The starting design is a 90-residue minibinder that rests two helices and their connecting loop on a mostly loop-built surface of its target, a bacterial DUF2190 family protein. All structures and binding effects described here are computed, not measured.

Target sequence: MAFPTVSYSRDTPAGYPGMIATTEPGWNISAVVEAGSGDIPFGRGVIFGTIEHTVKLPTALGKFAGVAIADRTVPAANGEVFKPYDQLSVRKNGSIWVTALVAVAQGDPVYMTPTGTFTNVSNSSANQLIENAEWASVTSGNNQLARLRLGVTK

Starting design: SPEEEALRKFLELSKGIYNNLEQLRDEMSAEQMRDYIAWAFGNFVREQGGLEEEAEEEKRRILEELKDMSMDEIIEFIRRKIEEAEEELQ

Here is the predicted structure of the unmutated complex.
Amino acid sequence: MAFPTVSYSRDTPAGYPGMIATTEPGWNISAVVEAGSGDIPFGRGVIFGTIEHTVKLPTALGKFAGVAIADRTVPAANGEVFKPYDQLSVRKNGSIWVTALVAVAQGDPVYMTPTGTFTNVSNSSANQLIENAEWASVTSGNNQLARLRLGVTK
Amino acid sequence: SPEEEALRKFLELSKGIYNNLEQLRDEMSAEQMRDYIAWAFGNFVREQGGLEEEAEEEKRRILEELKDMSMDEIIEFIRRKIEEAEEELQ
């Protein structure tokens, strides 16, 4: 996964994984990275942990909690991840920027891999369908930044 | 036949798991691989009409079978499932 390089101008890059799409309303929850989880990179999908108010990297069916929101106060030495016991915000509903593993189109279904990355293919049921989500961007190739819409009512 | 369709779906699932493990191995631990495989095979039981108790039993069985395997051994386990399914389908 590649993050955009910050330019030398006053303009920010177009976006980065875990950036909230501020033009749409949404809902965040607060959580803590469960002990025993791996580090959670910004913009990765997470599931609810086994302890109240915790989240972890996905390893279980059907308990999708949302997407880890990037936090620019996290020390650079950490490598833009949340570590076990870190507090984070999780986007549960609304739009958020993530890396799309493959080219996606608006309205495509959202599937999550076992490391919390996102695609539009089930990979023969080896990926987890995120039932109330859809892609809200069009991308042309692998590992491009795309907008994910969560909490879509069907 | 329904049995052949289930086996074909199992084969395709196993190939999907194998592809994910190969692509993501640098980001996964052996423990995460075991949990993922157990989840996937338990989910397969549900998709084939199994009871929740049967799916949970499959998860437990897979976790026990993969216990103490290295990442390489876990990946080889999936390869063997693919080979076995292909042989039964011929």

The binder's first helix runs past target residues 114–115 and 123–127, its loop reaches target Arg44, and its second helix covers target residues 59–61. Every substitution is in the binder, and each trial is compared with the current lead, initially the starting design.

Should I prioritize tryptophan in place of Gln32, a second-helix residue touching target Thr59? No; predicted binding falls. Tryptophan reaches target Leu57, Thr59 and Thr115, and binder Lys59 meets target Leu61, so the contacts do not explain the decline.

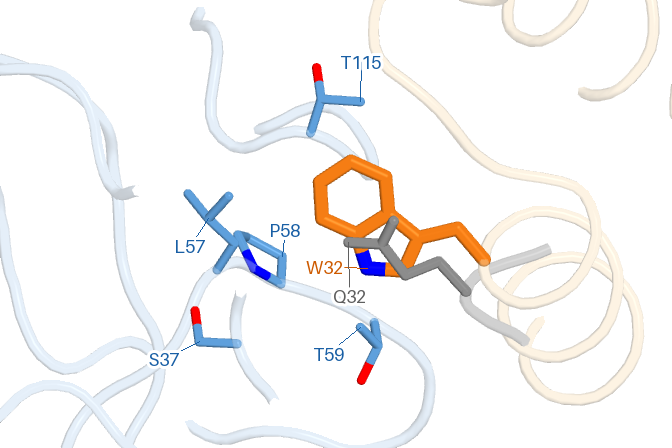
Tryptophan (orange) in place of binder Gln32 (gray), with target Leu57, Thr59 and Thr115 (blue). Each close-up shows one of several predicted models, with close polar atoms joined by dashes; the text goes by what most predictions agree on, which may be fewer bonds.

Does serine in place of Leu13, which lies in the first helix against target Ser125 and Ala126, cost any binding? Yes, the predicted loss is large. No reliable pose emerges, perhaps because a small polar side chain cannot replace leucine's nonpolar packing.

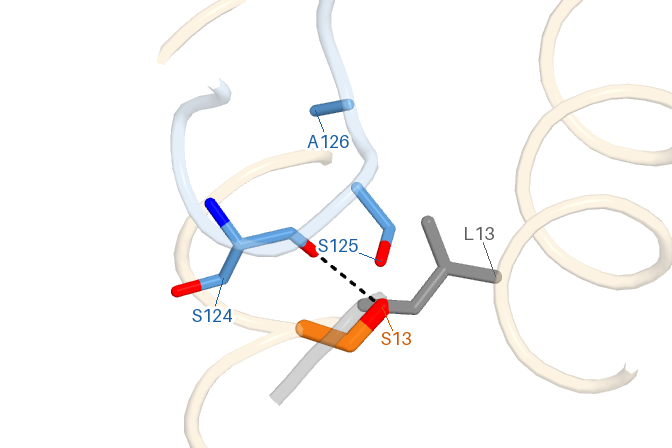
Serine in place of binder Leu13, with target Ser124, Ser125 and Ala126.

First-helix Gly16 makes a backbone hydrogen bond to target Asn123, while second-helix Arg46 has no lasting target contact. Might tyrosine in place of Gly16, with phenylalanine in place of Arg46, weaken binding? Yes, far poorer binding is expected, and the pose is uncertain. Tyrosine may crowd a close backbone approach, although its effect is not isolated.

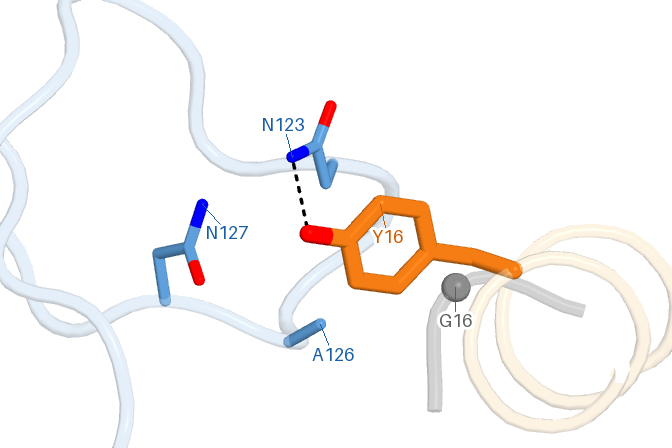
Tyrosine in place of binder Gly16, with target Asn123, Ala126 and Asn127.

Is binding better, worse or the same with tyrosine in place of Gly16, the partner of target Asn123, and leucine in place of Met28, a loop residue touching target Pro114 and Thr115? Far worse, by prediction. Again the binder cannot be placed reliably, which casts suspicion on the shared tyrosine.

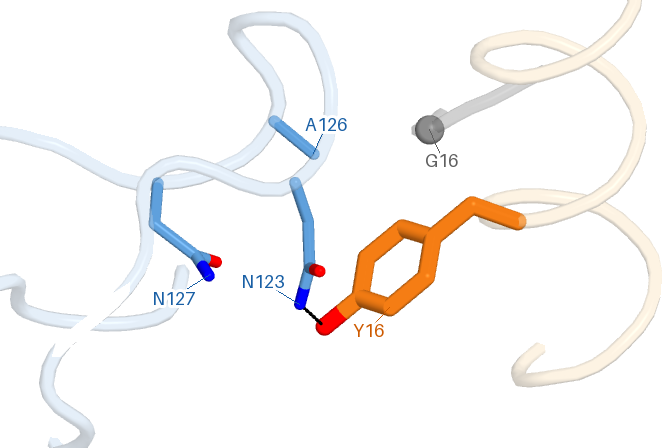
Target Asn123, Ala126 and Asn127 around tyrosine in place of binder Gly16.

True or false: threonine in place of Asp35, which rests on target Thr59 from the second helix, would cost some binding? True; modelled binding declines. Threonine only grazes that residue, and binder Met28 loses target Pro114. A side chain branched so near the backbone may suit this helix poorly.

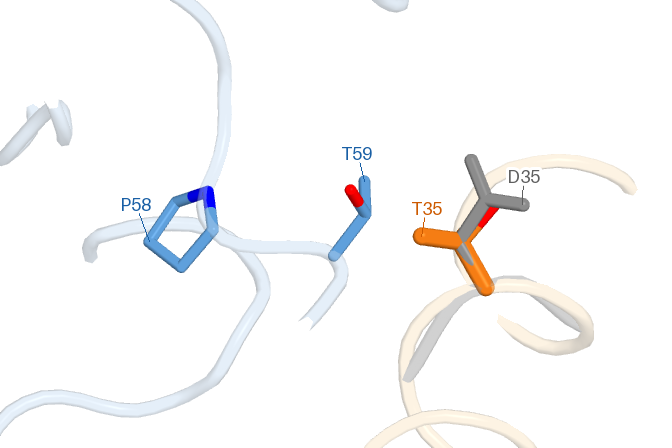
Threonine in place of binder Asp35, with target Pro58 and Thr59 and the old binder overlaid on the new pose.

First-helix Asn20 hydrogen-bonds to target Asn123, Asn127 and the Ala126 backbone. Glu27, in the binder's loop, forms a salt bridge with target Arg44 and a hydrogen bond to target Thr115. Does histidine in place of Asn20, with glutamine in place of Glu27, improve affinity? No, predicted affinity drops sharply, leaving no dependable pose. Histidine may misfit the hydrogen-bond network, and glutamine lacks the salt bridge's charge; either could be responsible.

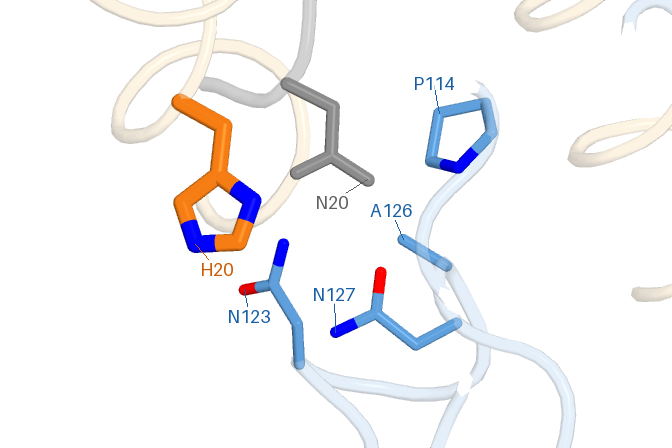
Histidine in place of binder Asn20, with target Pro114, Asn123, Ala126 and Asn127.

Should I prioritize tyrosine in place of Trp39, which covers target Ala60 and Leu61 from the second helix? There is no particular reason to; predicted binding is about the same, so the current lead stays. The smaller ring keeps both contacts, which apparently suffices, and binder Gln32 gains a hydrogen bond to the target's Ser37 backbone.

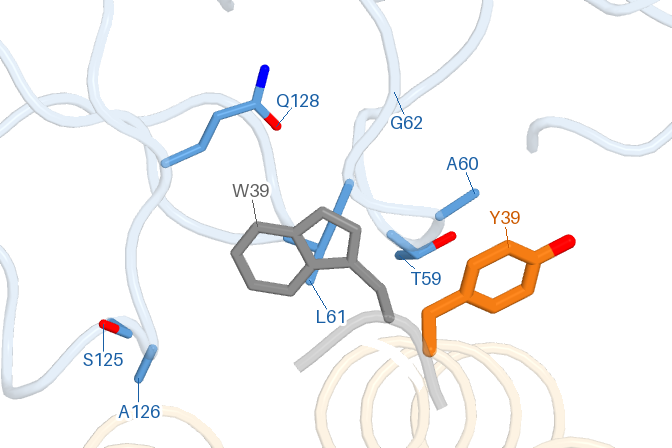
Tyrosine in place of binder Trp39, with target Ala60, Leu61 and nearby residues.

Does phenylalanine in place of Leu24, a first-helix residue against target Pro114 and Thr115, cost any binding? No, it brings a large predicted gain, and this variant becomes the current lead. The ring lies on target Thr113 and Thr115, probably covering their nonpolar parts more fully than leucine can.

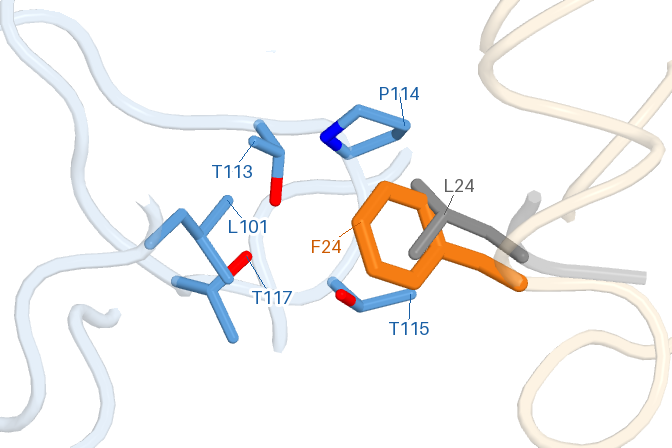
Phenylalanine in place of binder Leu24, with target Thr113, Pro114 and Thr115.

Binder Phe24 now touches target Thr113 and Thr115, and binder Trp39 touches target Ala60 and Leu61. Might threonine in place of Phe24, with tyrosine in place of Trp39, weaken binding? Yes, far poorer binding is expected. Threonine keeps only target Thr115, tyrosine keeps only target Ala60, and binder Leu13 loses target Ser125. Since tyrosine alone makes little difference in the starting design, losing phenylalanine is the likelier cause.

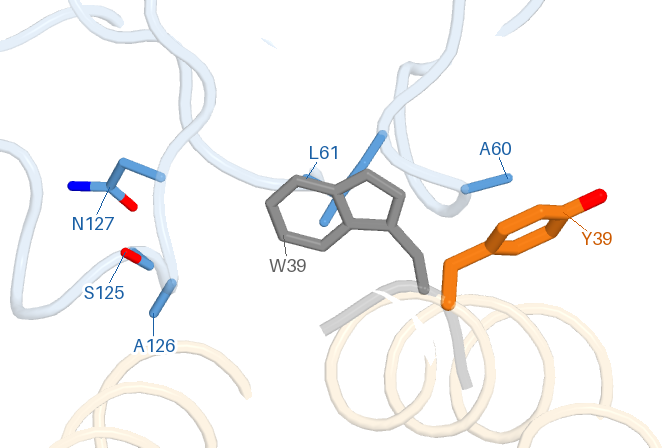
Tyrosine in place of binder Trp39, with target Ala60, Leu61 and Ala126.

In the current lead's second helix, Asp35 touches target Ala60 and Ala40 has no consistent partner. Is binding better, worse or the same with glutamate in place of Asp35 and leucine in place of Ala40? Better, by prediction, and both are carried forward. Glutamate brushes target Thr59 and Ala60, while leucine reaches target Ala126. Binder Leu13 loses that alanine, and binder Glu47 loses a hydrogen bond to target Ser125. Longer reach may help, but neither substitution can be credited alone.

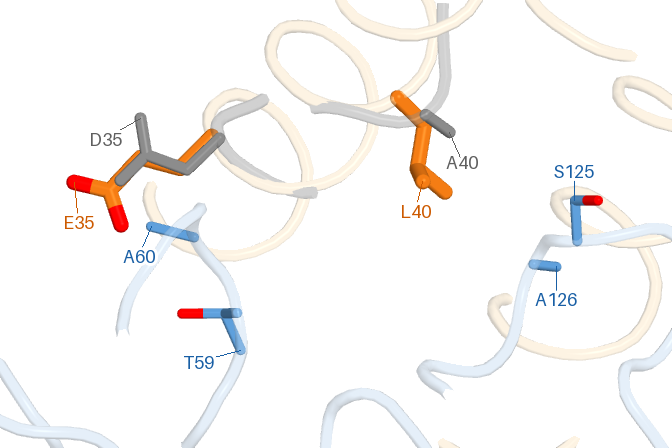
Glutamate and leucine in place of binder Asp35 and Ala40, with target Thr59, Ala60, Ser125 and Ala126.

First-helix Arg8 has no regular target contact, whereas second-helix Tyr36 touches target Pro114 and hydrogen-bonds to the backbones of target Thr59 and Ala126. True or false: glutamate in place of Arg8, with serine in place of Tyr36, would cost binding? True; the computed loss is large and the pose unresolved. Serine probably cannot span the target loops as tyrosine does, though the charge reversal may contribute.

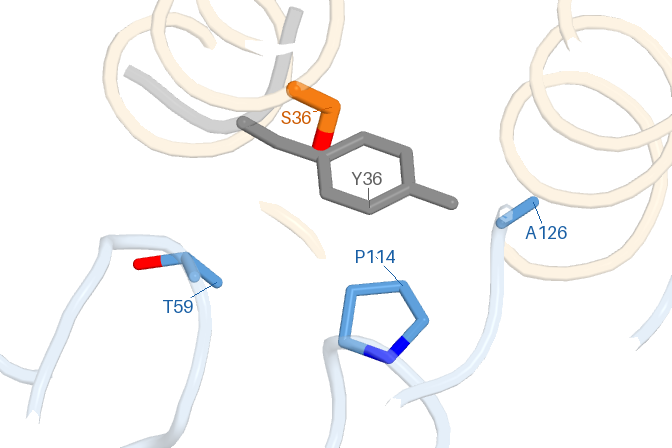
Serine in place of binder Tyr36, overlaid on the earlier pose with target Thr59, Pro114 and Ala126.

Binder Asn20 now touches target Pro114 alongside its hydrogen bonds, while binder Glu35 skims target Thr59 and Ala60. Does aspartate in place of Asn20, with arginine in place of Glu35, improve affinity? No, predicted affinity falls steeply, with no convincing pose. Aspartate lacks asparagine's hydrogen-bond donor, a plausible cause, but arginine may also matter.

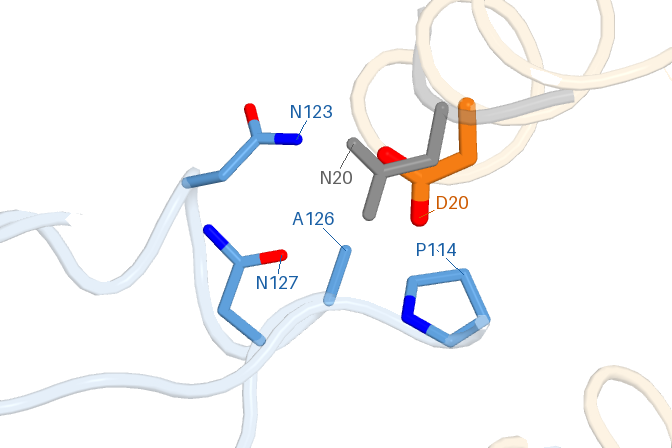
Aspartate in place of binder Asn20, overlaid on the earlier pose with target Asn123, Ala126 and Asn127.

First-helix Glu22 has no lasting target contact, and binder Trp39 still covers target Ala60 and Leu61. Should I prioritize glutamine in place of Glu22 together with serine in place of Trp39? Yes; predicted binding rises, and both join the current lead. Glutamine remains unengaged. Serine touches target Ala60 and hydrogen-bonds to the backbone of target Leu61, which binder Leu40 and Asn43 now also contact. Less bulk may let the helix settle closer, although the two effects are not separated.

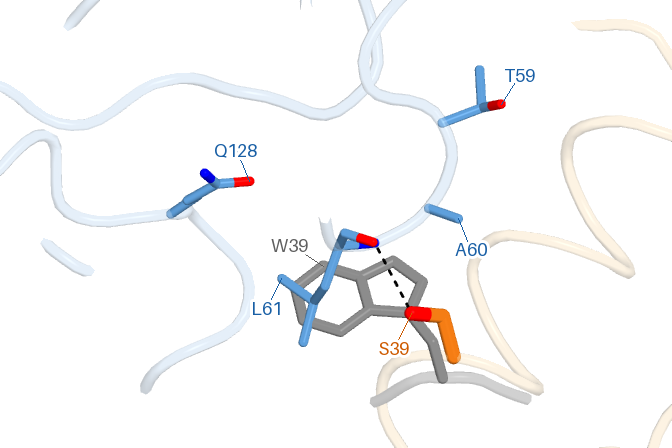
Serine in place of binder Trp39, with target Thr59, Ala60 and Leu61.

Binder Gly16 retains its backbone bond to target Asn123, and binder Glu35 now hydrogen-bonds to target Thr59 and touches target Ala60. Does threonine in place of Gly16, with methionine in place of Glu35, cost any binding? Yes, a great deal in the prediction, and no trustworthy pose remains. Crowding at binder position 16 is again plausible, as is the loss of glutamate's hydrogen bond.

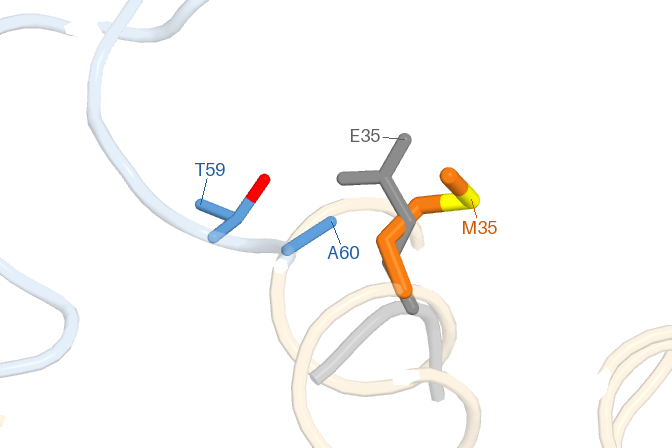
Methionine in place of binder Glu35, with target Thr59 and Ala60.

Binder Gln32 hydrogen-bonds to the target's Ser37 backbone and touches its Thr59, while binder Leu40 meets target Leu61 and Ala126. Might glutamate in place of Gln32, with alanine in place of Leu40, weaken binding? No, similar binding is expected, and the current lead stays. Glutamate keeps only target Thr59, alanine grazes target Leu61, and binder Phe24 and Met28 lose target Pro114. Other contacts may compensate: binder Glu35 and Tyr36 settle against target Thr59 and Leu61, respectively, and binder Ser39 shifts its hydrogen bond to the target's Ala60 backbone.

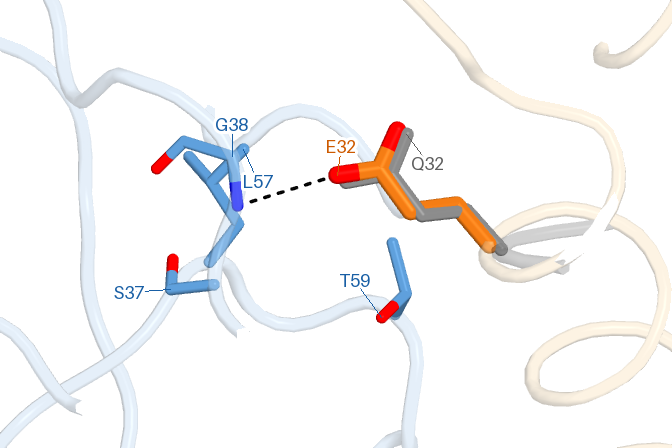
Glutamate in place of binder Gln32, with target Ser37, Gly38, Leu57 and Thr59.

Is binding better, worse or the same with tyrosine in place of Leu13, which now rests on target Ser125? It is predicted to be worse. Tyrosine keeps that contact and binder Ser39 gains packing against target Leu61, but binder Glu35 loses its hydrogen bond to target Thr59, and binder Leu40 loses target Ala126. The larger ring may shift the binder's seating.

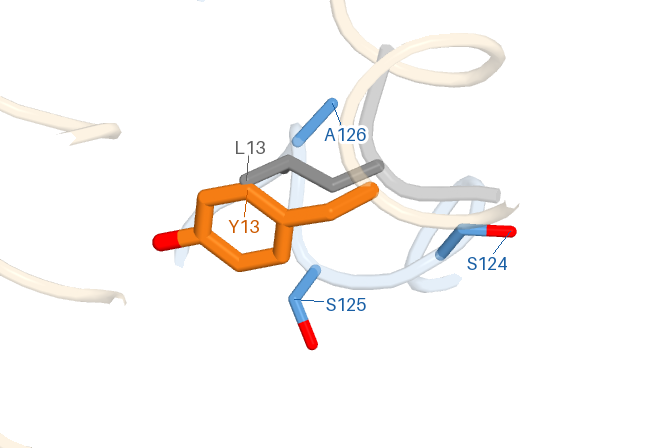
Tyrosine in place of binder Leu13, with target Ser124, Ser125 and Ala126.

Binder Met28 lies against target Pro114 and Thr115, and binder Leu40 against target Leu61 and Ala126. True or false: asparagine in place of Met28, with valine in place of Leu40, would cost binding? True; the predicted loss is large. Asparagine only skims target Leu57, Thr59, Pro114 and Thr115, valine just reaches target Leu61, and binder Glu35 loses its hydrogen bond to target Thr59. Because the variant with alanine at binder position 40 holds up, losing methionine's nonpolar packing seems the likelier cause.

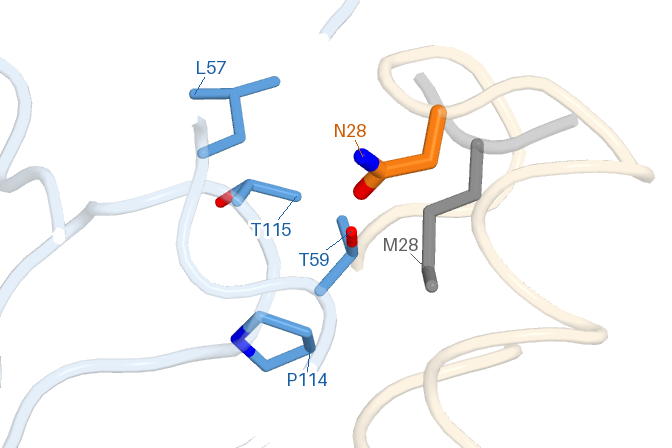
Asparagine in place of binder Met28, with target Leu57, Thr59, Pro114 and Thr115.

The best design overall carries Gln22, Phe24, Glu35, Ser39 and Leu40. It is predicted to bind far better than the starting design, with a confidently modelled interface.

Final design: SPEEEALRKFLELSKGIYNNLQQFRDEMSAEQMREYIASLFGNFVREQGGLEEEAEEEKRRILEELKDMSMDEIIEFIRRKIEEAEEELQ

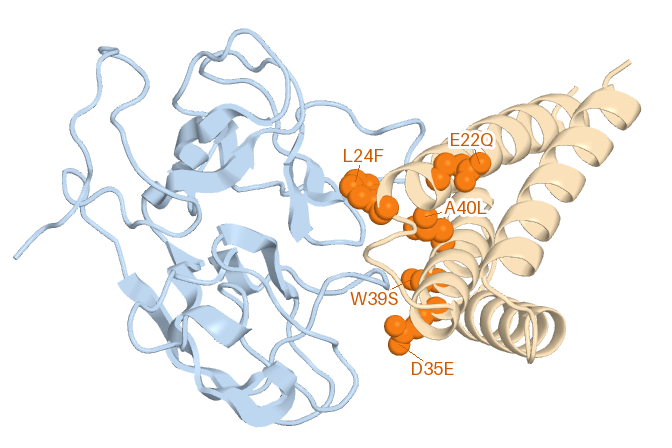
The final complex, with the target pale blue, the binder pale orange and side chains that differ from the start as orange spheres.

For this target, the predictions favor a binder that meets the target's 123–127 loop with medium-sized, nonpolar Leu13, tiny Gly16 and the neutral amide of Asn20. They favor aromatic Phe24, the clearest single gain, and flexible, nonpolar Met28 over target residues 113–115, with binder Glu27 pairing with target Arg44 and binder Tyr36 bridging the target loops. Along target residues 59–61, the preferred binder combination is Gln32, Glu35, small polar Ser39, Leu40 and Asn43, with some latitude at positions 39 and 40.

The predictions argue against serine or tyrosine at binder position 13, tryptophan at 32 and threonine at 35. Less certainly, because the evidence comes from paired substitutions, they discourage adding bulk at 16, disturbing the polar partners at 20 and 27, or putting small polar residues at 24, 28 or 36.